# Reshaping a minibinder for (R)-mandelonitrile lyase

A tryptophan on a loop of (R)-mandelonitrile lyase from Granulicella tundricola offered a broad aromatic surface to a 78-residue minibinder, whose starting design met it with two helices and a tail. All structures and outcomes here were computed by a structure prediction model and may not match real binding.

Target sequence: MEIKRVGSQASGKGPADWFTGTVRIDPLFQAPDPALVAGASVTFEPGARTAWHTHPLGQTLIVTAGCGWAQREGGAVEEIHPGDVVWFSPGEKHWHGAAPTTAMTHLAIQERLDGKAVDWMEHVTDEQYRR

Starting binder: QFFYDLFQAIQSSKNPKKVLKALKKMAKKNKKNMSKKEKKLLKKLIKEAEGMDEDDYDDYYDLLMQIYLVAQGGAFFV

A model of the two together, with the target as the first chain:
């Protein structure tokens, strides 16, 4: 049994190549072999969001604070709130972030497949975001 | 294991120069698990970190953490 205490782990700013706006990433865990799962707490400033992306084994989001927006390719922008659990299927192109006026924090949990957990694509434009 | 040890080193170190050296070593070991886009971004971030004054810059630590996050192959992003 391992306990990682809150506030004991370094925090980082999400790279601009993968995010629009300011995003704070707080790593939570990376399972040792043979497990391939890792997780982080991710905080988006109002209007901040990921680029479009996929996960080879899918992704789970658990919203913990604020008001978020999420969209799969070909779907509507969906609003997500604390306590919501979002599942993105393997290969499903999507993005997520905060609503325009409220920050959002979610947990993100995904698995590596052949050393890869994500495939990043284009940034979400302001026009796409407002839809 | 390797990723766990480096993550712990970032958390415990107050010396950014030693942290950058460790991150470059980790990145080299993990390079084959990275996409072409991730390798390009990692190279850019390392170059930025090498050009910064490491004294008392919170931005320096944020840049070091970005290098760590990218070198994980996206394990902690989104």
């Amino acid at each position: 049994m391992e306990i990682k205490r809150v506030g004991s782990q370094a925090s980082g700013k999400g790279p601009a190549d993968w995010f629009t706006g300011t995003v704070r990433i707080d790593p939570l865990f990376q399972a040792p072999d043979p497990a391939l799962v890792a997780g982080a707490s991710v905080t988006f400033e109002p209007g901040a969001r990921t680029a479009w992306h996929t996960h080879p084994l899918g992704q789970t989001l658990i919203v913990t604070a604020g008001c978020g927006w999420a969209q799969r390719e070909g779907g509507a922008v969906e609003e997500i709130h604390p306590g919501d659990v979002v599942w993105f299927s393997p290969g499903e192109k999507h993005w997520h972030g905060a609503a325009p006026t409220t920050a959002m924090t979610h947990l993100a949990i995904q698995e590596r497949l052949d050393g890869k957990a994500v495939d990043w694509m284009e940034h979400v434009t302001d026009e796409q975001y407002r839809r | 294991q390797f990723f766990y040890d480096l993550f712990q080193a970032i958390q415990s170190s107050k010396n950014p120069k030693k942290v950058l050296k460790a991150l470059k070593k980790m990145a080299k070991k993990n390079k084959k698990n990275m996409s072409k886009k991730e390798k390009k971004l990692l190279k850019k971030l390392i170059k930025e970190a090498e050009g910064m004054d490491e004294d008392d810059y919170d931005d320096y630590y944020d840049l070091l953490m970005q290098i760590y996050l990218v070198a994980q192959g996206g394990a902690f992003f989104v």

## Phenylalanine 7 to asparagine, glutamine 11 to alanine, glutamate 38 to methionine

Relative to the starting design, these substitutions made the predicted interaction stronger. In binder helix 1, Asn7 still lay against the target's Gln9 and added a hydrogen bond to the backbone of its Ala10, while position 11 kept its contact. In helix 3, where glutamate had only grazed the target, the nonpolar Met38 settled against that loop tryptophan, Trp18. Either gain could have helped, and the variant became the current lead.

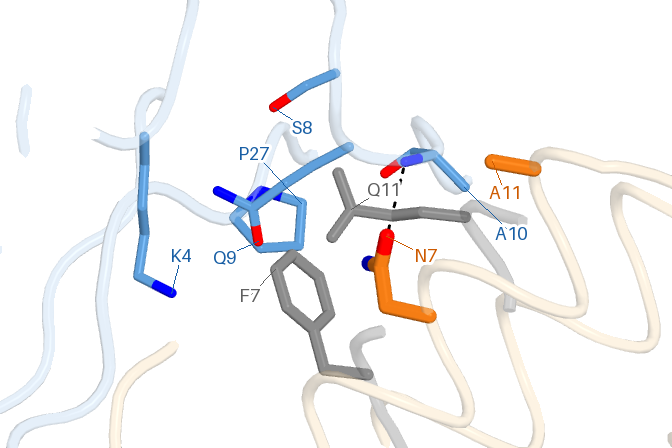
Phenylalanine 7 to asparagine and glutamine 11 to alanine near target Gln9 and Ala10, with old side chains gray, new ones orange and target residues blue. The close-ups each come from a single predicted structure, whose polar contacts are dashed; only those that persist from model to model count as bonds in the text.

## Glutamine 72 to asparagine

This variant was predicted to bind slightly more tightly than the current lead. At the end of binder helix 4, glutamine had hardly engaged the target's Gln30. Asparagine formed a hydrogen bond with it, perhaps because the shorter side chain placed its amide better. The substitution was kept.

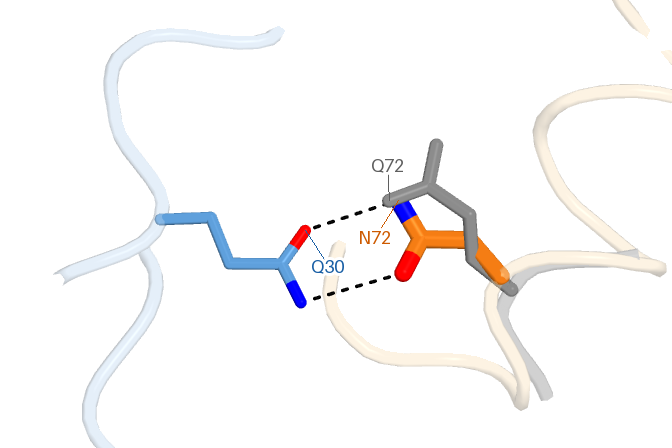
Glutamine 72 to asparagine beside target Gln30.

## Isoleucine 10 to leucine, phenylalanine 76 to isoleucine, valine 78 to glycine

The trio amounted to a predicted setback and was dropped. In helix 1, Leu10 loosened its contact with target Ala10. In the binder's tail, Ile76 lost the ring's contacts with target Phe29 and Gln30, while Gly78 gave up valine's packing and held on through backbone hydrogen bonds. Thinner packing may have hurt, but no single substitution could be blamed.

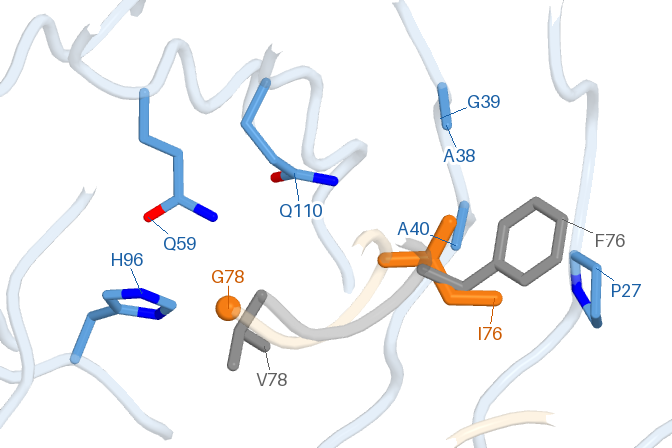
Valine 78 to glycine and phenylalanine 76 to isoleucine, with target Pro27, Ala40 and His96.

## Lysine 44 to tyrosine, glycine 74 to leucine, alanine 75 to serine

The computed binding outlook was strongly negative, and the current lead stood. The binder's Lys44, in helix 3, had formed a salt bridge with target Asp17, and the backbone of its Ala75 had bonded to target Gln110. The variant could not be placed reliably, leaving no new contacts to interpret. Losing the charge or crowding the tail with leucine were both plausible causes.

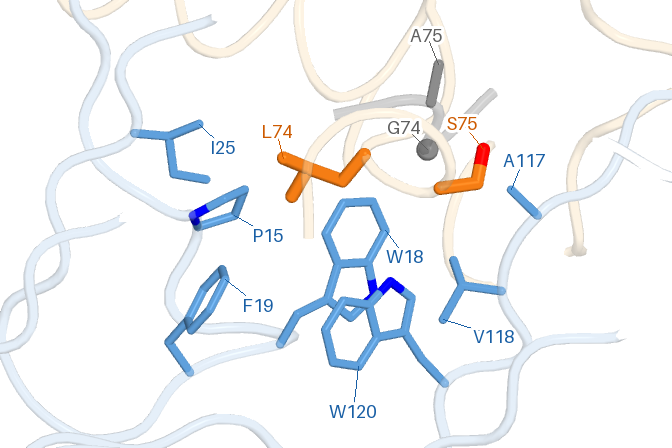
Glycine 74 to leucine and alanine 75 to serine, with target Trp18, Ala117 and Val118.

## Asparagine 33 to lysine, methionine 38 to glutamate, valine 78 to alanine

The takeaway here was that predicted binding held steady. Lys33, in a binder loop, touched target Gly115 as asparagine had, and Glu38 stayed against target Trp18. The smaller Ala78 lost most of valine's packing but made backbone hydrogen bonds to target Gln59 and His96, which may have compensated. None was carried forward.

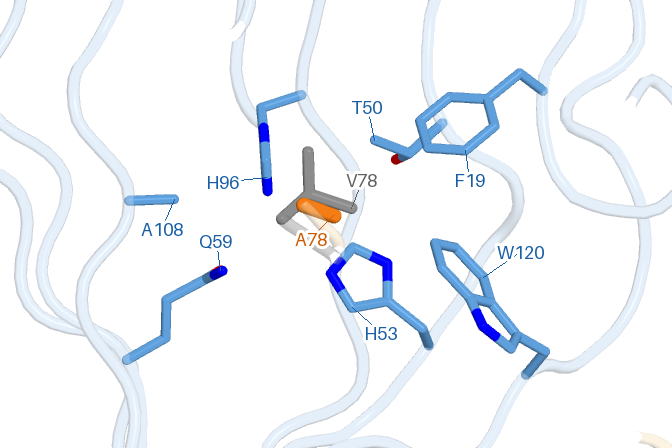
Valine 78 to alanine among target Gln59, His96 and Trp120.

## Tyrosine 61 to histidine, leucine 69 to methionine

Compared with the current lead, the binder carrying this helix 4 pair showed a gain in predicted affinity. Tyr61 had only brushed the target, whereas His61 hydrogen-bonded to the backbone of target Ser11. Met69 covered target Gly12 and Ile25 just as leucine had, though its flexible chain may have fitted them better. Both were kept, with their separate contributions unresolved.

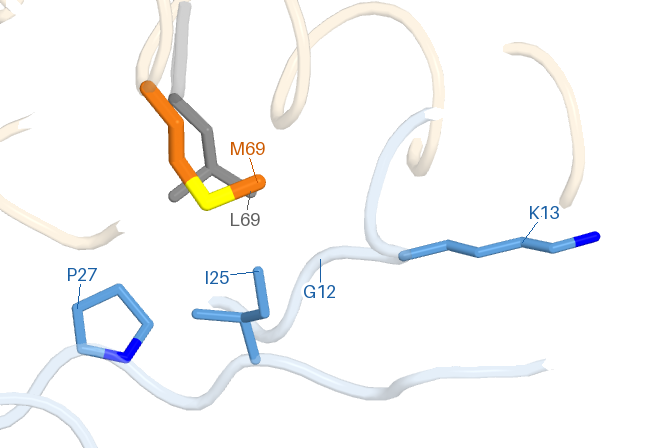
Leucine 69 to methionine against target Gly12 and Ile25.

## Asparagine 33 to isoleucine, valine 78 to glycine

These substitutions left the modelled interaction about as strong as the current lead's and were not adopted. Ile33 preserved the loop's contact with target Gly115. Gly78 shed valine's packing against target Phe19, Val42 and Thr50, while its backbone switched from the target's His53 and His55 to Gln59, His96 and His106.

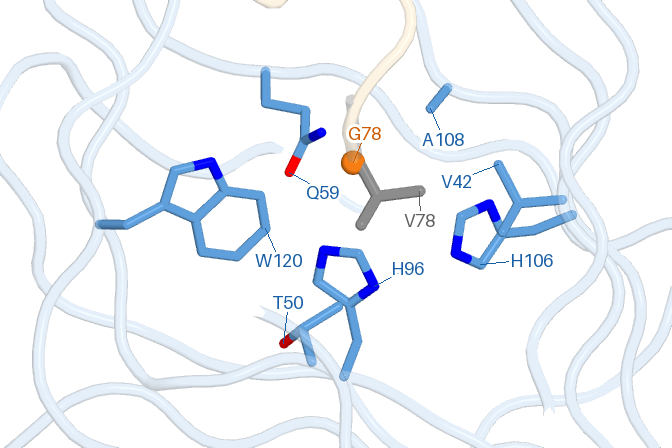
Valine 78 to glycine, with target Gln59, His96 and His106.

## Valine 78 to glycine

With only this substitution, the binder was expected to hold about as tightly as the current lead, which stayed in place. Side-chain packing again disappeared, and the backbone bonded to target Gln59 and His96. This histidine-rich pocket seemed content with the polar end of the binder's chain, even without a side chain.

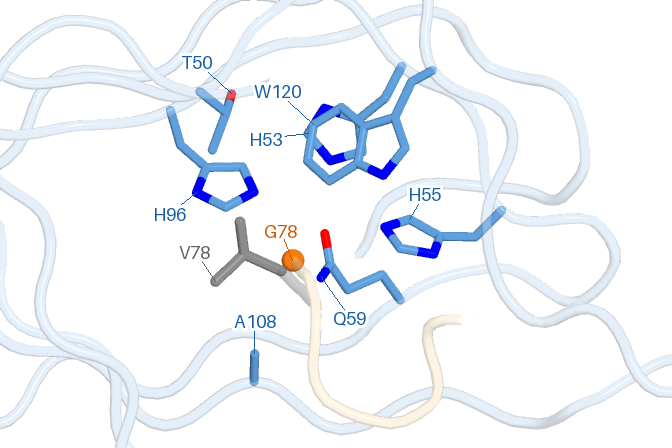
Valine 78 to glycine among target His53, His55, Gln59 and His96.

## Isoleucine 10 to leucine

This was a neutral change in the prediction and was not kept. By now the binder's Ile10 only skimmed target Ala10, and leucine did the same. A few contacts slipped elsewhere, but branching at the edge of the interface seemed to matter little.

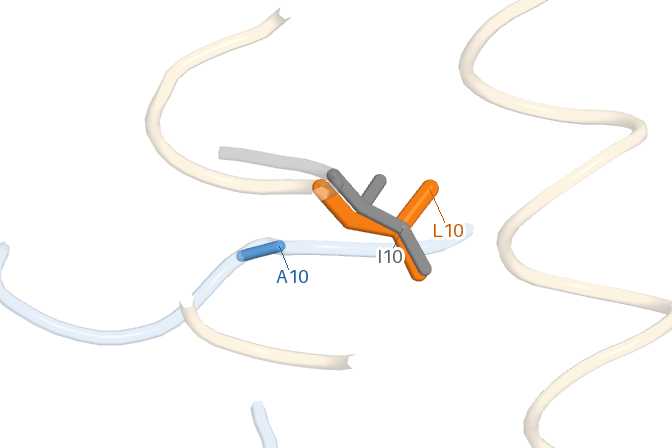
Isoleucine 10 to leucine beside target Ala10.

## Leucine 42 to alanine, phenylalanine 77 to methionine, valine 78 to glycine

The predicted binding outlook was positive, and this variant became the current lead. Binder position 42, in helix 3, had no lasting target contact before or after. Met77 kept the target's Pro15 and Ile25 but exchanged its Phe19 and Trp120 for Trp18. Gly78 lost valine's packing and bonded through its backbone to target His53, Gln59 and His96.

Because glycine alone had been neutral, the gain presumably needed at least one of its companions. A more pliable tail may have settled better into the pocket.

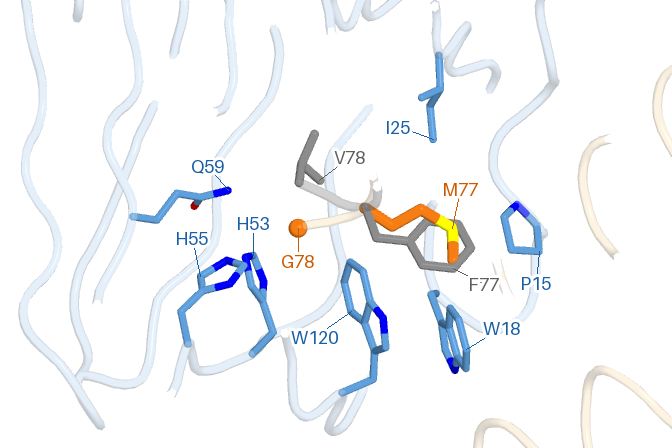
Valine 78 to glycine and phenylalanine 77 to methionine, with target Pro15, Trp18, His53 and Gln59.

## Asparagine 33 to isoleucine

Computed binding held steady, and the current lead was unchanged. Both side chains rested on target Gly115, so this binder loop apparently did not need asparagine's amide.

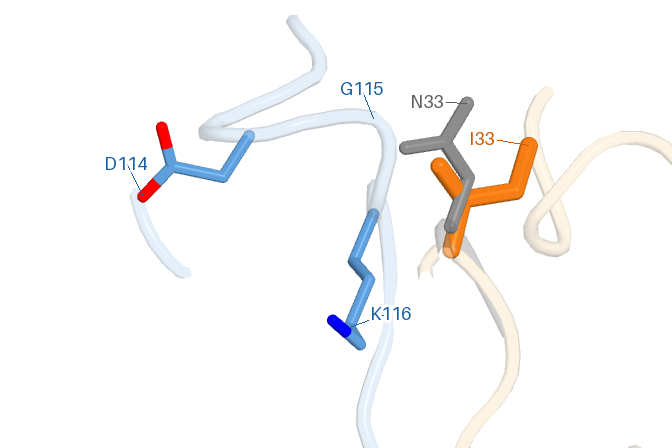
Asparagine 33 to isoleucine near target Asp114, Gly115 and Lys116.

## Histidine 61 to serine, aspartate 62 to threonine, methionine 65 to serine

Against the current lead, this variant showed a large loss of predicted affinity and was discarded. In binder helix 4, His61 had by then been only a marginal contact, and Ser61 made no steady one. Uncharged Thr62 lost the salt bridge to target Arg24. Ser65 bonded to the backbone of target Ser11 but surrendered methionine's broad contact with the target's Ala10, Ser11, Gly12 and Pro27. A small polar group probably could not repay the combined loss of charge pairing and packing.

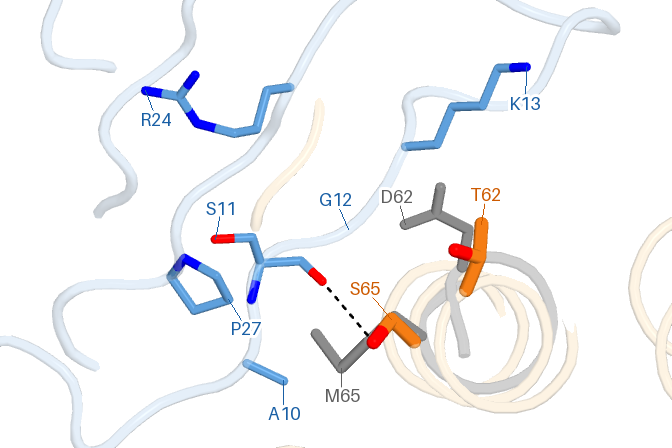
Methionine 65 to serine and aspartate 62 to threonine, with target Ser11, Arg24 and Pro27.

## Phenylalanine 76 to valine

This substitution made the predicted interaction neither stronger nor weaker and was not retained. The binder's ring had spanned target Pro27, Phe29, Gln30 and Ala40, while valine reached only Pro27. New tail contacts with target Arg112 and Trp120 may have offset the loss.

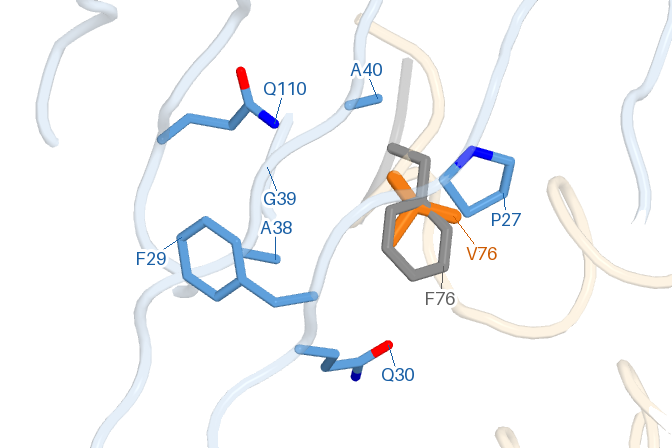
Phenylalanine 76 to valine beside target Pro27, Phe29, Gln30 and Ala40.

## Asparagine 33 to isoleucine, serine 35 to threonine, phenylalanine 76 to valine

As modelled, this variant probably bound less tightly than the current lead, and it was set aside. Ile33 stayed on target Gly115, and Thr35, in the same loop, pressed closer to target Lys116 than serine had. Val76 again kept only target Pro27, and the binder's terminus lost its bond to target His96. The substitutions at 33 and 76 had each been neutral alone, pointing tentatively to threonine or the combination.

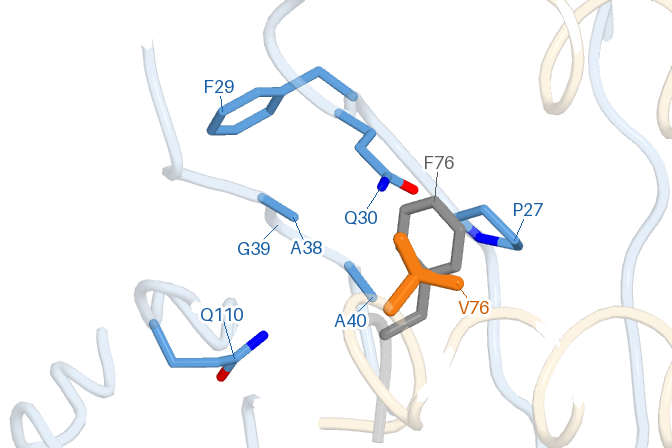
Phenylalanine 76 to valine, with target Pro27, Phe29 and Gln110.

## Serine 35 to tyrosine, methionine 65 to leucine, glycine 78 to leucine

Together these were a major predicted setback, and none was kept. No dependable binding arrangement emerged, so contacts could not explain the result. Leucine may have overfilled the pocket that had accepted glycine, alanine and valine at binder position 78. Disturbing Met65's broad packing, or putting a large ring where Ser35 had grazed target Lys116, could also have hurt.

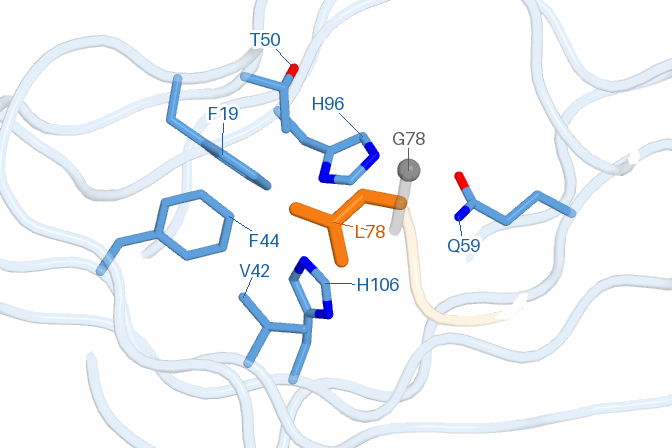
Glycine 78 to leucine, with target Phe19, Val42, Gln59 and His96.

## Asparagine 33 to valine, glycine 73 to alanine, phenylalanine 76 to valine

The modelled binding outlook was sharply negative, so the current lead remained. Val33 still touched target Gly115, and Val76 held only target Pro27. At the start of the binder's tail, Ala73 lost glycine's backbone hydrogen bond to target Ala117. That bond had also vanished harmlessly with Val76 alone, so its loss was an incomplete explanation. Alanine may have resisted a bend that glycine allowed.

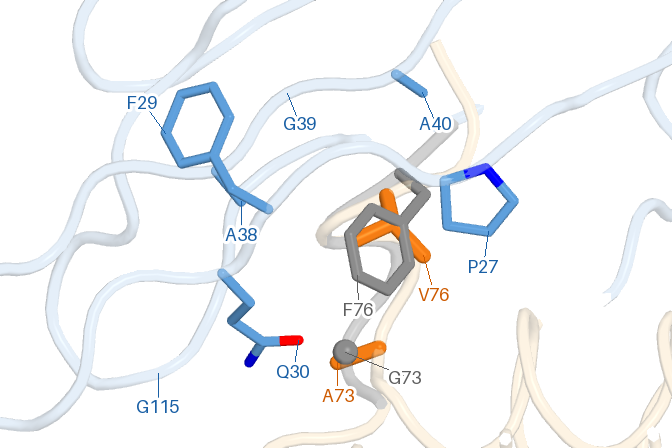
Phenylalanine 76 to valine and glycine 73 to alanine, with target Pro27, Phe29 and Gly115.

## Glutamine 8 to lysine, methionine 38 to glutamate, glycine 78 to alanine

The upshot was little change in predicted binding, and the variant was not adopted. In helix 1, Lys8 lost glutamine's hydrogen bond to the backbone of target Ser8. Glu38 kept the target's Trp18 but lost its Val118. Ala78 retained bonds to target Gln59 and His96 and added packing against target His53 and Trp120, possibly balancing those losses.

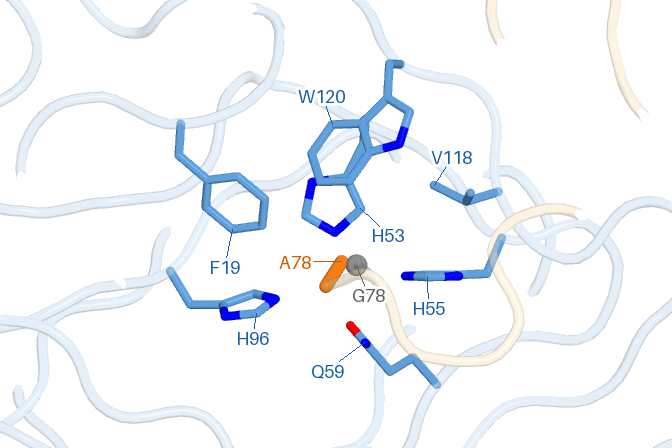
Glycine 78 to alanine among target His53, Gln59, His96 and Trp120.

## What this target wants from a binder

The best design was the one completed by Ala42, Met77 and Gly78, which also inherited Asn7, Ala11, Met38, His61, Met69 and Asn72. It was predicted to bind far better than the start, with moderate confidence in its interface.

Final binder: QFFYDLNQAIASSKNPKKVLKALKKMAKKNKKNMSKKMKKLAKKLIKEAEGMDEDDYDDYHDLLMQIYMVANGGAFMG

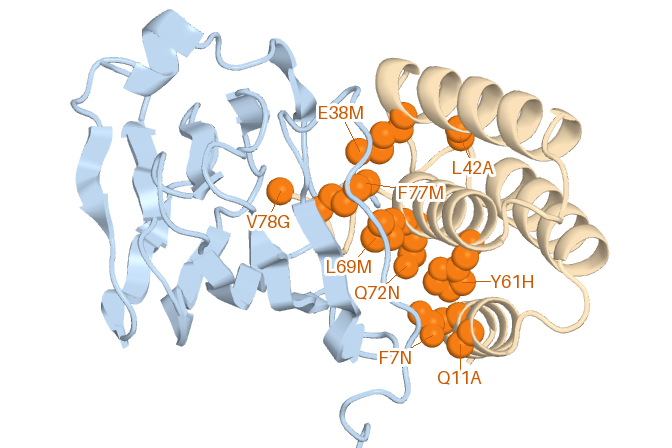
The final complex, with the target pale blue, the binder pale orange and side chains that differ from the start as orange spheres.

The predictions favored a tail ending in a small residue at position 78, its backbone bonding within the target's histidine-rich pocket. Nonpolar side chains at binder positions 76 and 77 covered target Pro27, Pro15 and Trp18, though neither had to be aromatic.

Along the helices, the favored binder laid Met65 and Met69 over the target's Gly12 region and gathered Met38, Leu41 and Val70 around target Trp18. Its Lys44 and Asp62 paired with the opposite charges of target Asp17 and Arg24, while short amides at 7 and 72 supplied hydrogen bonds. Binder positions 10 and 33 each tolerated a substitution made alone.

The predictions argued against adding bulk at binder glycines 73 and 74, placing leucine at 78, removing the salt bridges or replacing Met65. Each of those warnings came from combined substitutions, so the individual culprits remained uncertain.